# Minibinder replacements against a peptidyl-prolyl cis-trans isomerase

Target, a peptidyl-prolyl cis-trans isomerase from Bacillota: MKHPIAKIHTAKGVITVELYPEYAPNTVNSFLWAAREKMYEHRLIKRIVPGFVLQPSYCFFDDKRCDFMLEGEFAANGVENGLKFEKGVVAMAGDGAKEAHGCEFFITLSDEAGERLQGKYAAFGKVIGGYEEVERLEQVETQEVFPEGMGAAKVHQPLQDEYMEKVEVETFGADYPQPQIKYWCK

Starting binder: MEEDEELEEDLREMVEEAIELMKKKGIKKIKSFDEFIAFFYDYYPAFPDPNFKEILKRMWDLYKEAVK

Folding the sequences together gives this model.
Amino acid sequence: MKHPIAKIHTAKGVITVELYPEYAPNTVNSFLWAAREKMYEHRLIKRIVPGFVLQPSYCFFDDKRCDFMLEGEFAANGVENGLKFEKGVVAMAGDGAKEAHGCEFFITLSDEAGERLQGKYAAFGKVIGGYEEVERLEQVETQEVFPEGMGAAKVHQPLQDEYMEKVEVETFGADYPQPQIKYWCK
Amino acid sequence: MEEDEELEEDLREMVEEAIELMKKKGIKKIKSFDEFIAFFYDYYPAFPDPNFKEILKRMWDLYKEAVK
């Protein structure tokens, strides 16, 4: 089976990601569905933590279509996920125990980050091209932003706006169903 | 009830790992829930808003017990 390919378009480059349905089938279905429904169109990139993660789809999109959770496809929730968590892995955010978000993904920026997250987050893809754009984004200047409703939490947000413009997907003629949604957050 | 116990065990493991990470990074004992939240935002992926704050509250209680 050919792995799906996603192209994440930013304003200044393209990040190419290979998706692994055999390790996280429902998570891949959810990512592809979100892309098909244009949930990733013209989204402000809200969090870049050098040496840790790039999070283009952070929870402040203010888009209720993104407010759903999946059963976590990782070891802590009893699912064997064979995708090794290393630099350049794409995974869904979650609670680190039971659940994954349906849309909000991150990209690891180091092997150390991957080692900490192994078995607790639903890894579903790997960057296979456009590393220069990932590196550019990692090095942009950031500021501390205190998101409303999150107490004293702070986010390292790009000082000058950076955007994820769209996600294009190639499934090579295979059908990927809509995700099985555990629950809607509202 | 069984699900609560499993979740509690998972959260204890996360807190233990967080404490080890704090030691590795030279981070001093965390004194407030706000600082605890900030730590997780610096070292962990995005947190879904509705359910994760409750999980962080439970983890905060476990942290306080672990570092007494």

All structures and binding outcomes here are computed, not measured.

## p.Tyr41Phe, p.Asp49Ser, p.Pro50Glu

What follows from removing a hydroxyl in helix 2 and moving an acid to helix 3?

Result: The candidate ranks better and becomes the parent. The starting binder has no reliable placement, but now Phe41 lies against target Met150, Ala153 and Val155, a patch suited to a nonpolar ring, and its backbone hydrogen-bonds to target Arg47. Ser49 and Glu50 make little or no contact.

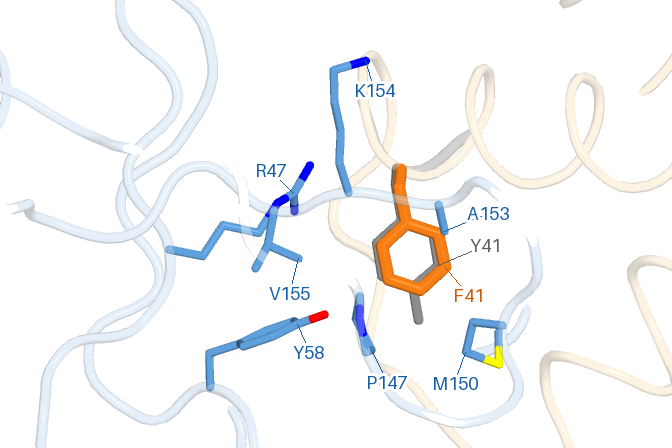
Close-up of p.Tyr41Phe near target Arg47, Met150 and Ala153, with the old side chain gray, the new orange and target residues blue. Here and below, any dashes link polar atoms that lie close in one sampled model; the text goes by what most predictions agree on, which may be fewer bonds.

## p.Met14Tyr, p.Glu17Ser, p.Phe41Leu

How does the binder fare when helix 1 gains a ring and loses an acid, while helix 2 loses a ring?

Result: It is predicted to bind worse, and its position becomes uncertain. Serine cannot keep Glu17's salt bridge to target Lys120, and leucine offers less surface than Phe41; either may matter.

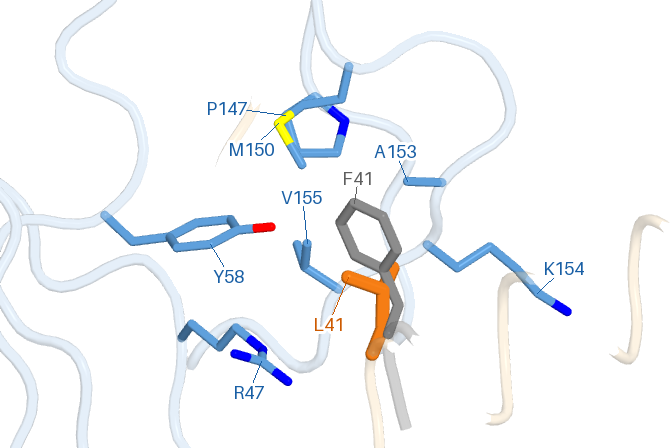
Position 41 with p.Phe41Leu, near target Met150 and Val155.

## p.Glu13Pro, p.Met14Phe, p.Tyr44Ala

What about proline and phenylalanine in helix 1, with alanine in the loop?

Result: The ranking hardly moves. Phe14 extends methionine's contact with target Gly96 to Ala97 and Lys120. Ala44 keeps the backbone bond to target Arg47, and position 13 still makes no lasting contact.

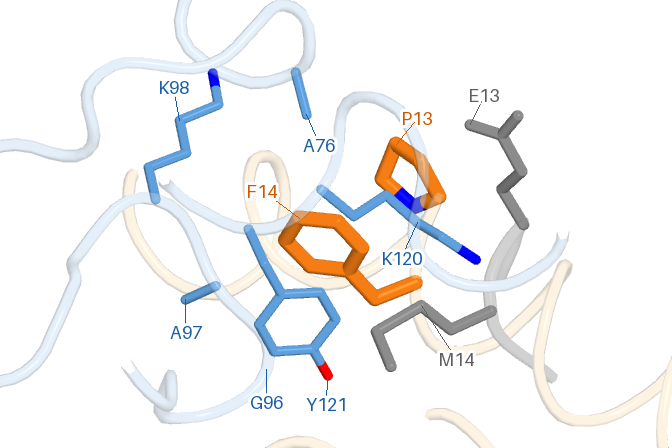
The replacements p.Met14Phe and p.Glu13Pro, with target Gly96, Ala97 and Lys120.

## p.Leu7Ile, p.Phe41Leu, p.Phe52Ile

Can branched aliphatic side chains serve in all three helices?

Result: The set is expected to hurt, leaving no dependable binding arrangement. Phe41 and Phe52, which rests on target Asp95, both lose their rings. Leu41 again accompanies a decline, though never alone.

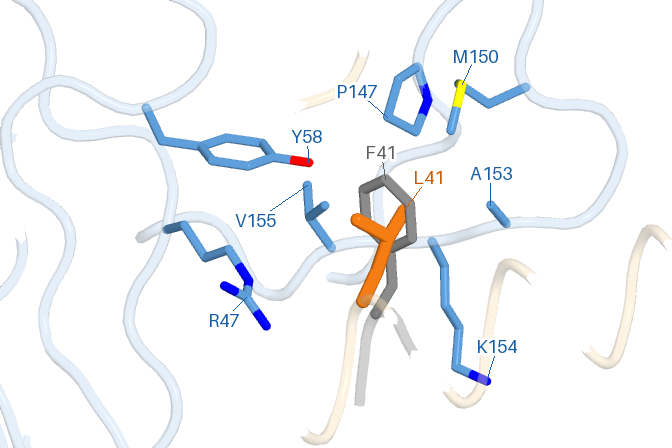
The site of p.Phe41Leu, beside target Met150 and Ala153.

## p.Leu7Ile, p.Asp34Glu, p.Phe47Leu

Does leucine in the loop, with two conservative helix replacements, make a difference?

Result: Predicted binding is about the same. Leu47 keeps phenylalanine's contacts with target Ala93, Gly94 and His101, trading Met69 for Glu104, so a ring seems dispensable. Glu34 meets target Gly151 as aspartate does.

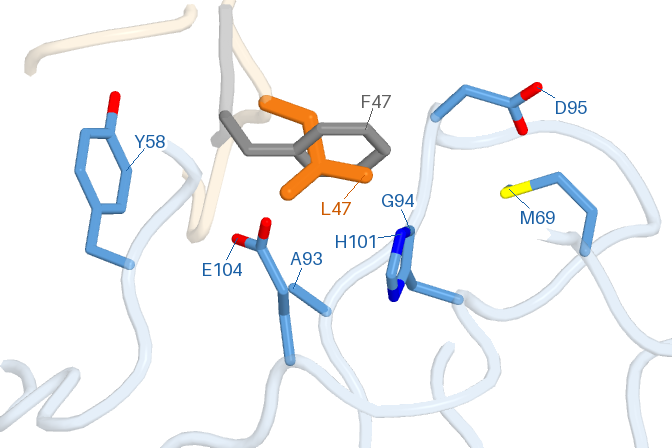
A view of p.Phe47Leu with target Ala93, Gly94 and His101.

## p.Asp34Ser, p.Pro48Gly, p.Ile55Leu

What happens with a more flexible loop and replacements in helices 2 and 3?

Result: The candidate ranks level with the parent. Gly48 gives up most of proline's packing, including target Tyr58 and Phe61. Possibly compensating, Ser34 hydrogen-bonds to the backbone of target Ala152 and Leu55 settles against target Asp95.

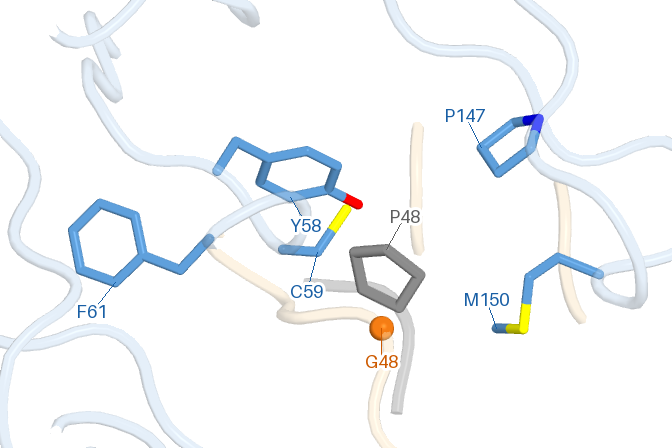
The loop at p.Pro48Gly, near target Tyr58, Cys59 and Phe61.

## p.Lys25Gln, p.Ala46Lys, p.Phe52Trp

Suppose a positive charge moves from helix 1 to the loop, and a helix 3 ring grows?

Result: This is predicted to destabilize the complex, and no clear placement emerges. Glutamine cannot form Lys25's salt bridge to target Glu112, but candidates that rank level also lose it, so Lys46 or Trp52 seems likelier to be responsible.

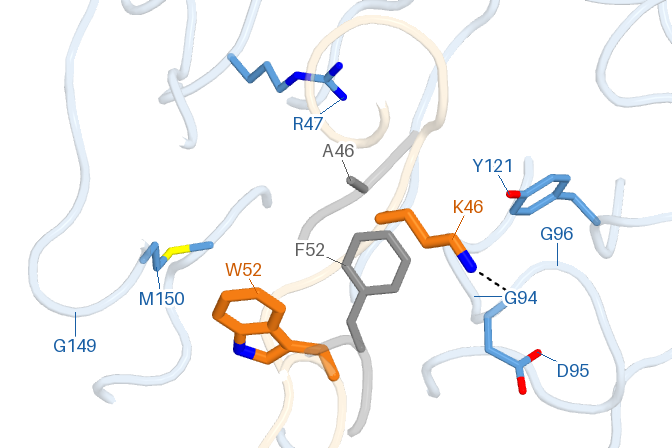
The replacements p.Ala46Lys and p.Phe52Trp, near target Gly94, Asp95 and Met150.

## p.Met14Trp, p.Asp42Glu, p.Ala46Met

How do larger side chains fare in helix 1, helix 2 and the loop?

Result: The candidate is predicted to bind far better and becomes the parent. Trp14 spreads its broad ring over target Asp95, Gly96 and Lys120, where methionine meets only Gly96. Glu42 exchanges a salt bridge to target Lys154 for hydrogen bonds with Arg47 and His156. Met46 packs against target Asp95, and Pro45 gains a backbone bond to target Gly94. The credit cannot be divided.

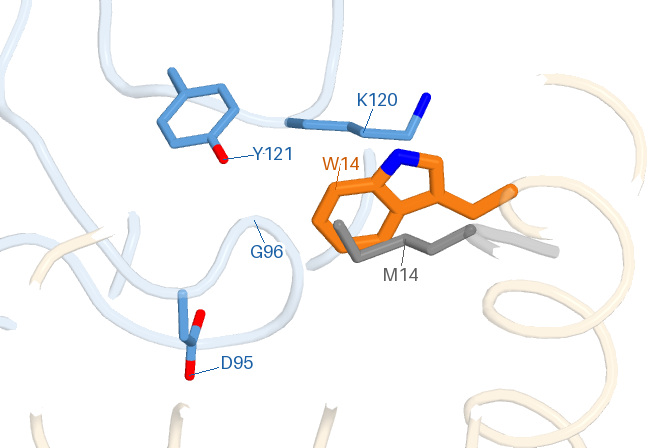
A view of p.Met14Trp with target Asp95, Gly96 and Lys120.

## p.Leu11Met, p.Glu50Tyr, p.Asn51Asp

What if helix 3 shifts its acid along and gains a ring, with methionine in helix 1?

Result: The candidate ranks far worse. Asn51 hydrogen-bonds to target Glu99, whereas Asp51 loses contact, plausibly because the two acids repel. Neither Met11 nor Tyr50 engages the target steadily.

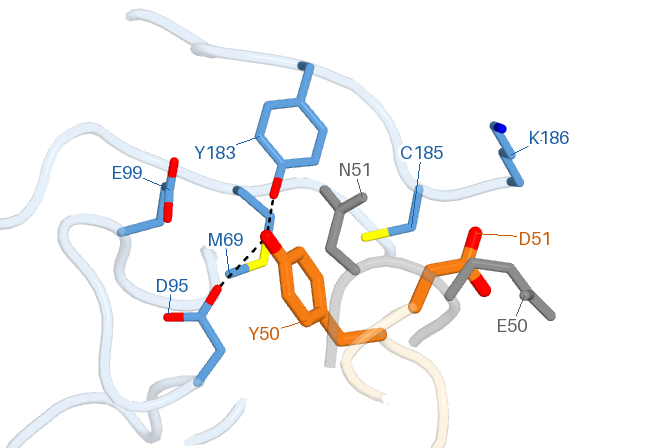
The replacements p.Asn51Asp and p.Glu50Tyr near target Glu99 and Lys186, with the old binder laid onto the new pose.

## p.Leu7Trp, p.Pro45Ile, p.Ile55Leu

How does isoleucine for a loop proline fare, alongside nonpolar replacements in helices 1 and 3?

Result: Little change is expected. Ile45 keeps proline's contacts with target Phe106, Leu117 and Tyr121 and adds Phe52, Val53 and Ala93. Trp7 meets target Lys98 as leucine does. Lost packing at binder positions 41, 43 and 47 may offset the gains.

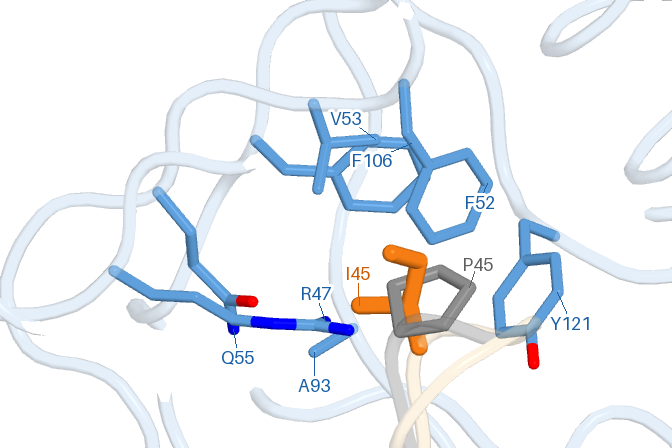
The site of p.Pro45Ile, among target Phe52, Phe106 and Tyr121.

## p.Phe41Tyr, p.Pro48Leu, p.Glu50Phe

What comes of restoring the helix 2 hydroxyl, with nonpolar replacements in the loop and helix 3?

Result: Predicted binding is much worse. Tyr41 keeps target Met150 and Ala153 but loses Val155, and the binder's loop loses one backbone bond to target Gly94. Leu48 still meets target Met150, while Phe50 finds no partner. These modest shifts do not clearly explain the drop.

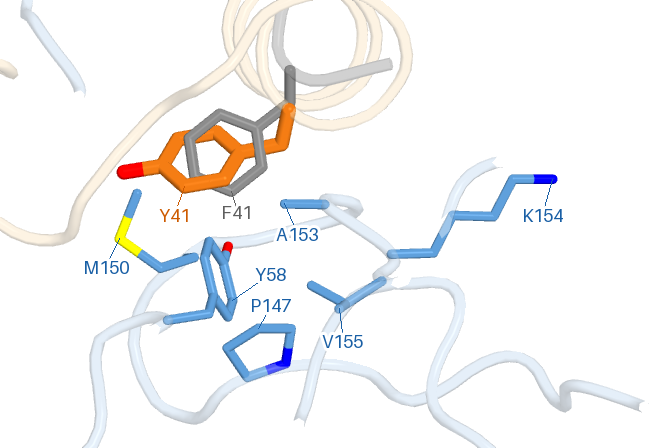
Position 41 with p.Phe41Tyr, near target Met150, Ala153 and Val155.

## p.Tyr43Trp, p.Tyr44Glu, p.Phe47Gly

Can three aromatics in and beside the loop become tryptophan, glutamate and glycine?

Result: This is expected to hurt badly. Gly47 keeps its backbone bond to target Gly94 but loses all its packing. Glu44 gains a salt bridge to target Arg116, yet no longer covers Leu117, and Trp43 keeps only its backbone bond. Polar bonds apparently cannot replace the buried surface.

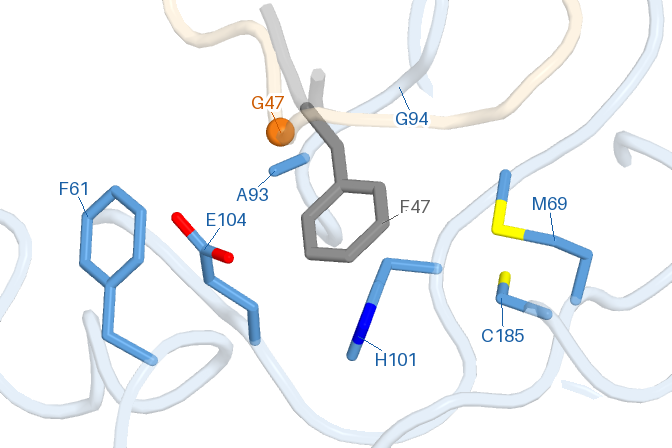
A view of p.Phe47Gly with target Phe61, Ala93 and His101.

## p.Ile37Tyr, p.Tyr44His, p.Phe52Asn

What do more polar side chains bring to helix 2, the loop and helix 3?

Result: They are predicted to destabilize the complex greatly. His44 loses tyrosine's packing on target Arg116, Leu117 and Tyr121, and Asn52 leaves target Met150 for Asp95. Tyr37 sits more firmly on target Met150 and Ala153, apparently without compensating.

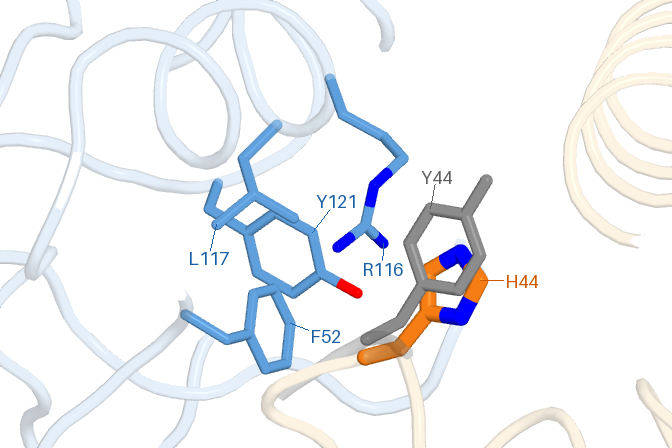
The site of p.Tyr44His, beside target Arg116, Leu117 and Tyr121.

## p.Leu7Trp, p.Met46Asn, p.Phe47Met

How about an amide and a flexible chain in the loop, with tryptophan in helix 1?

Result: The candidate ranks worse. Asn46 adds hydrogen bonds to target Asp95 and Tyr121, but Met47 touches fewer residues and Trp7 leaves target Lys98. Binder Trp14, Asn51 and Phe52 also lose packing, so the cost may be distributed.

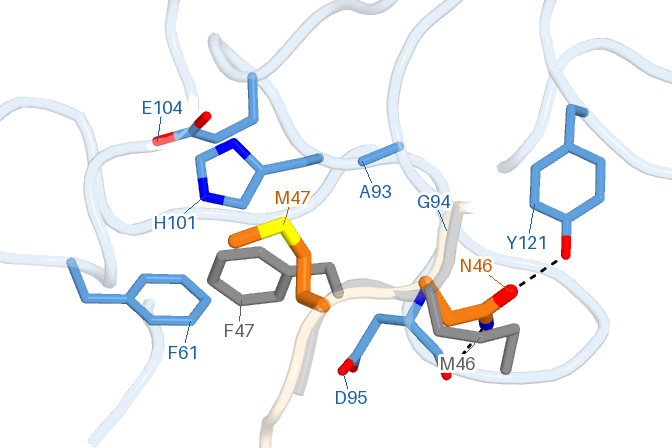
The replacements p.Phe47Met and p.Met46Asn, near target Gly94, Asp95 and Tyr121.

## p.Asp34Val, p.Ala38His, p.Tyr43Leu

What happens when three positions along helix 2 change together?

Result: The binder is predicted to bind far worse. Leu43 only grazes target Arg116, losing tyrosine's packing and backbone bond, a plausible cause. His38 adds contact with target Phe146 and a bond to Ala152, while Val34 stays peripheral.

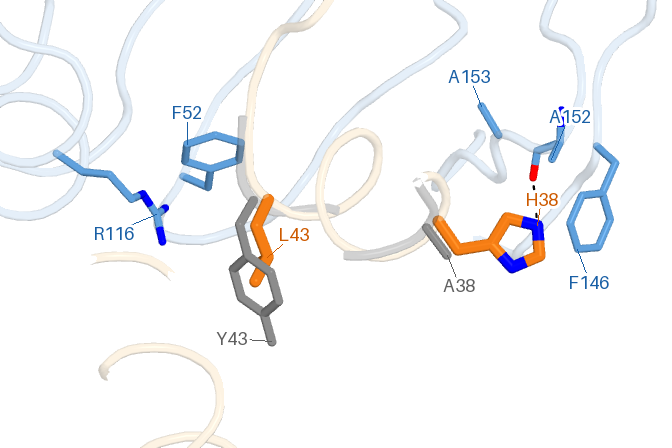
A view of p.Tyr43Leu and p.Ala38His with target Arg116, Phe146 and Ala152.

## p.Tyr43Ser, p.Tyr44Phe, p.Asn51Tyr

Suppose the paired tyrosines change and helix 3 gains one?

Result: A much worse ranking follows. Ser43 and Phe44 make backbone bonds, but neither packs on target Arg116. Tyr51 loses asparagine's hydrogen bond to target Glu99. With both regions disturbed, the missing hydroxyl at 44 cannot be singled out.

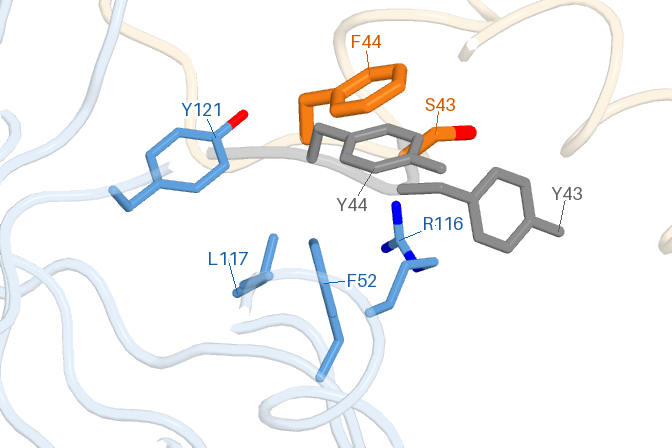
The replacements p.Tyr44Phe and p.Tyr43Ser, near target Arg116, Leu117 and Tyr121.

## p.Asp34Glu, p.Ala38Gly, p.Phe47Val

How does a longer acid in helix 2 combine with smaller residues there and in the loop?

Result: The combination is predicted to stabilize the complex and becomes the parent. Glu34 forms a backbone-to-backbone bond with target Ala152, and Ile37 now packs on target Met150 and Gly151, perhaps because Gly38 allows a closer approach. Val47 touches fewer residues than phenylalanine but retains target Ala93, Gly94 and His101.

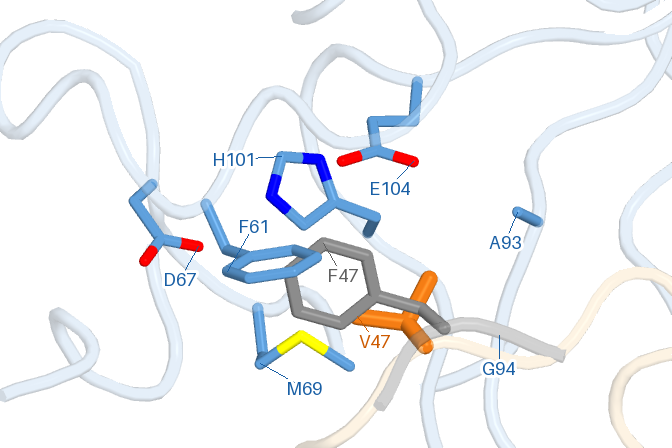
The site of p.Phe47Val, among target Ala93, Gly94 and His101.

## p.Phe41Val, p.Asn51Tyr, p.Ile55Val

What about valines in helices 2 and 3, plus a helix 3 tyrosine?

Result: These replacements are expected to hurt greatly. Val41 still meets target Met150 but loses the backbone bond to Arg47. Tyr51 gives up asparagine's hydrogen bond, now to target Asp95, and the shorter Val55 no longer reaches that residue either.

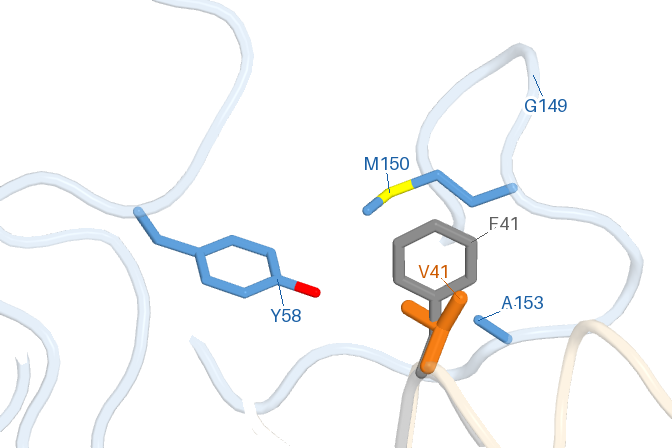
Position 41 with p.Phe41Val, near target Met150 and Ala153.

## The overall best design

The candidate with p.Asp34Glu, p.Ala38Gly and p.Phe47Val ranks best, far above the start, with a confidently modelled interface. It also carries p.Met14Trp, p.Tyr41Phe, p.Asp42Glu, p.Ala46Met, p.Asp49Ser and p.Pro50Glu.

Final binder: MEEDEELEEDLREWVEEAIELMKKKGIKKIKSFEEFIGFFFEYYPMVPSENFKEILKRMWDLYKEAVK

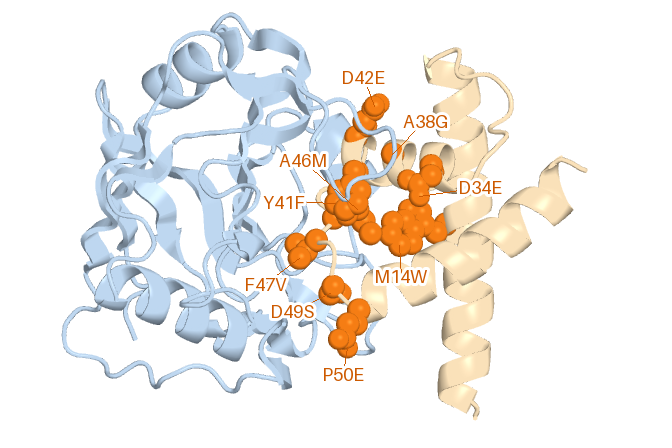
The whole final complex, target pale blue and binder pale orange, with side chains that differ from the start as orange spheres.

## What this target wants

Because replacements come in groups, each preference is an inference. The predictions favor a binder loop held to target Gly94 by backbone bonds, with nonpolar residues at 45 to 47: proline or isoleucine against target Phe106, Leu117 and Tyr121, then methionine against Asp95, then valine, leucine or phenylalanine against Ala93 and His101. Tyr43 and Tyr44 are favored beside target Arg116, although alanine at 44 is tolerated before its ring engages.

In the helices, they favor Trp14 and Glu17 at target Lys120, Phe41 against target Met150, Glu42 and a small residue at 38 along the target's Met150 to Lys154 loop, and neutral, hydrogen-bonding Asn51 between target Asp95 and Glu99.

They disfavor candidates that replace Phe41 or Phe52, put an acid or tyrosine at 51, strip the side chain from 47, or trade loop packing for polar bonds.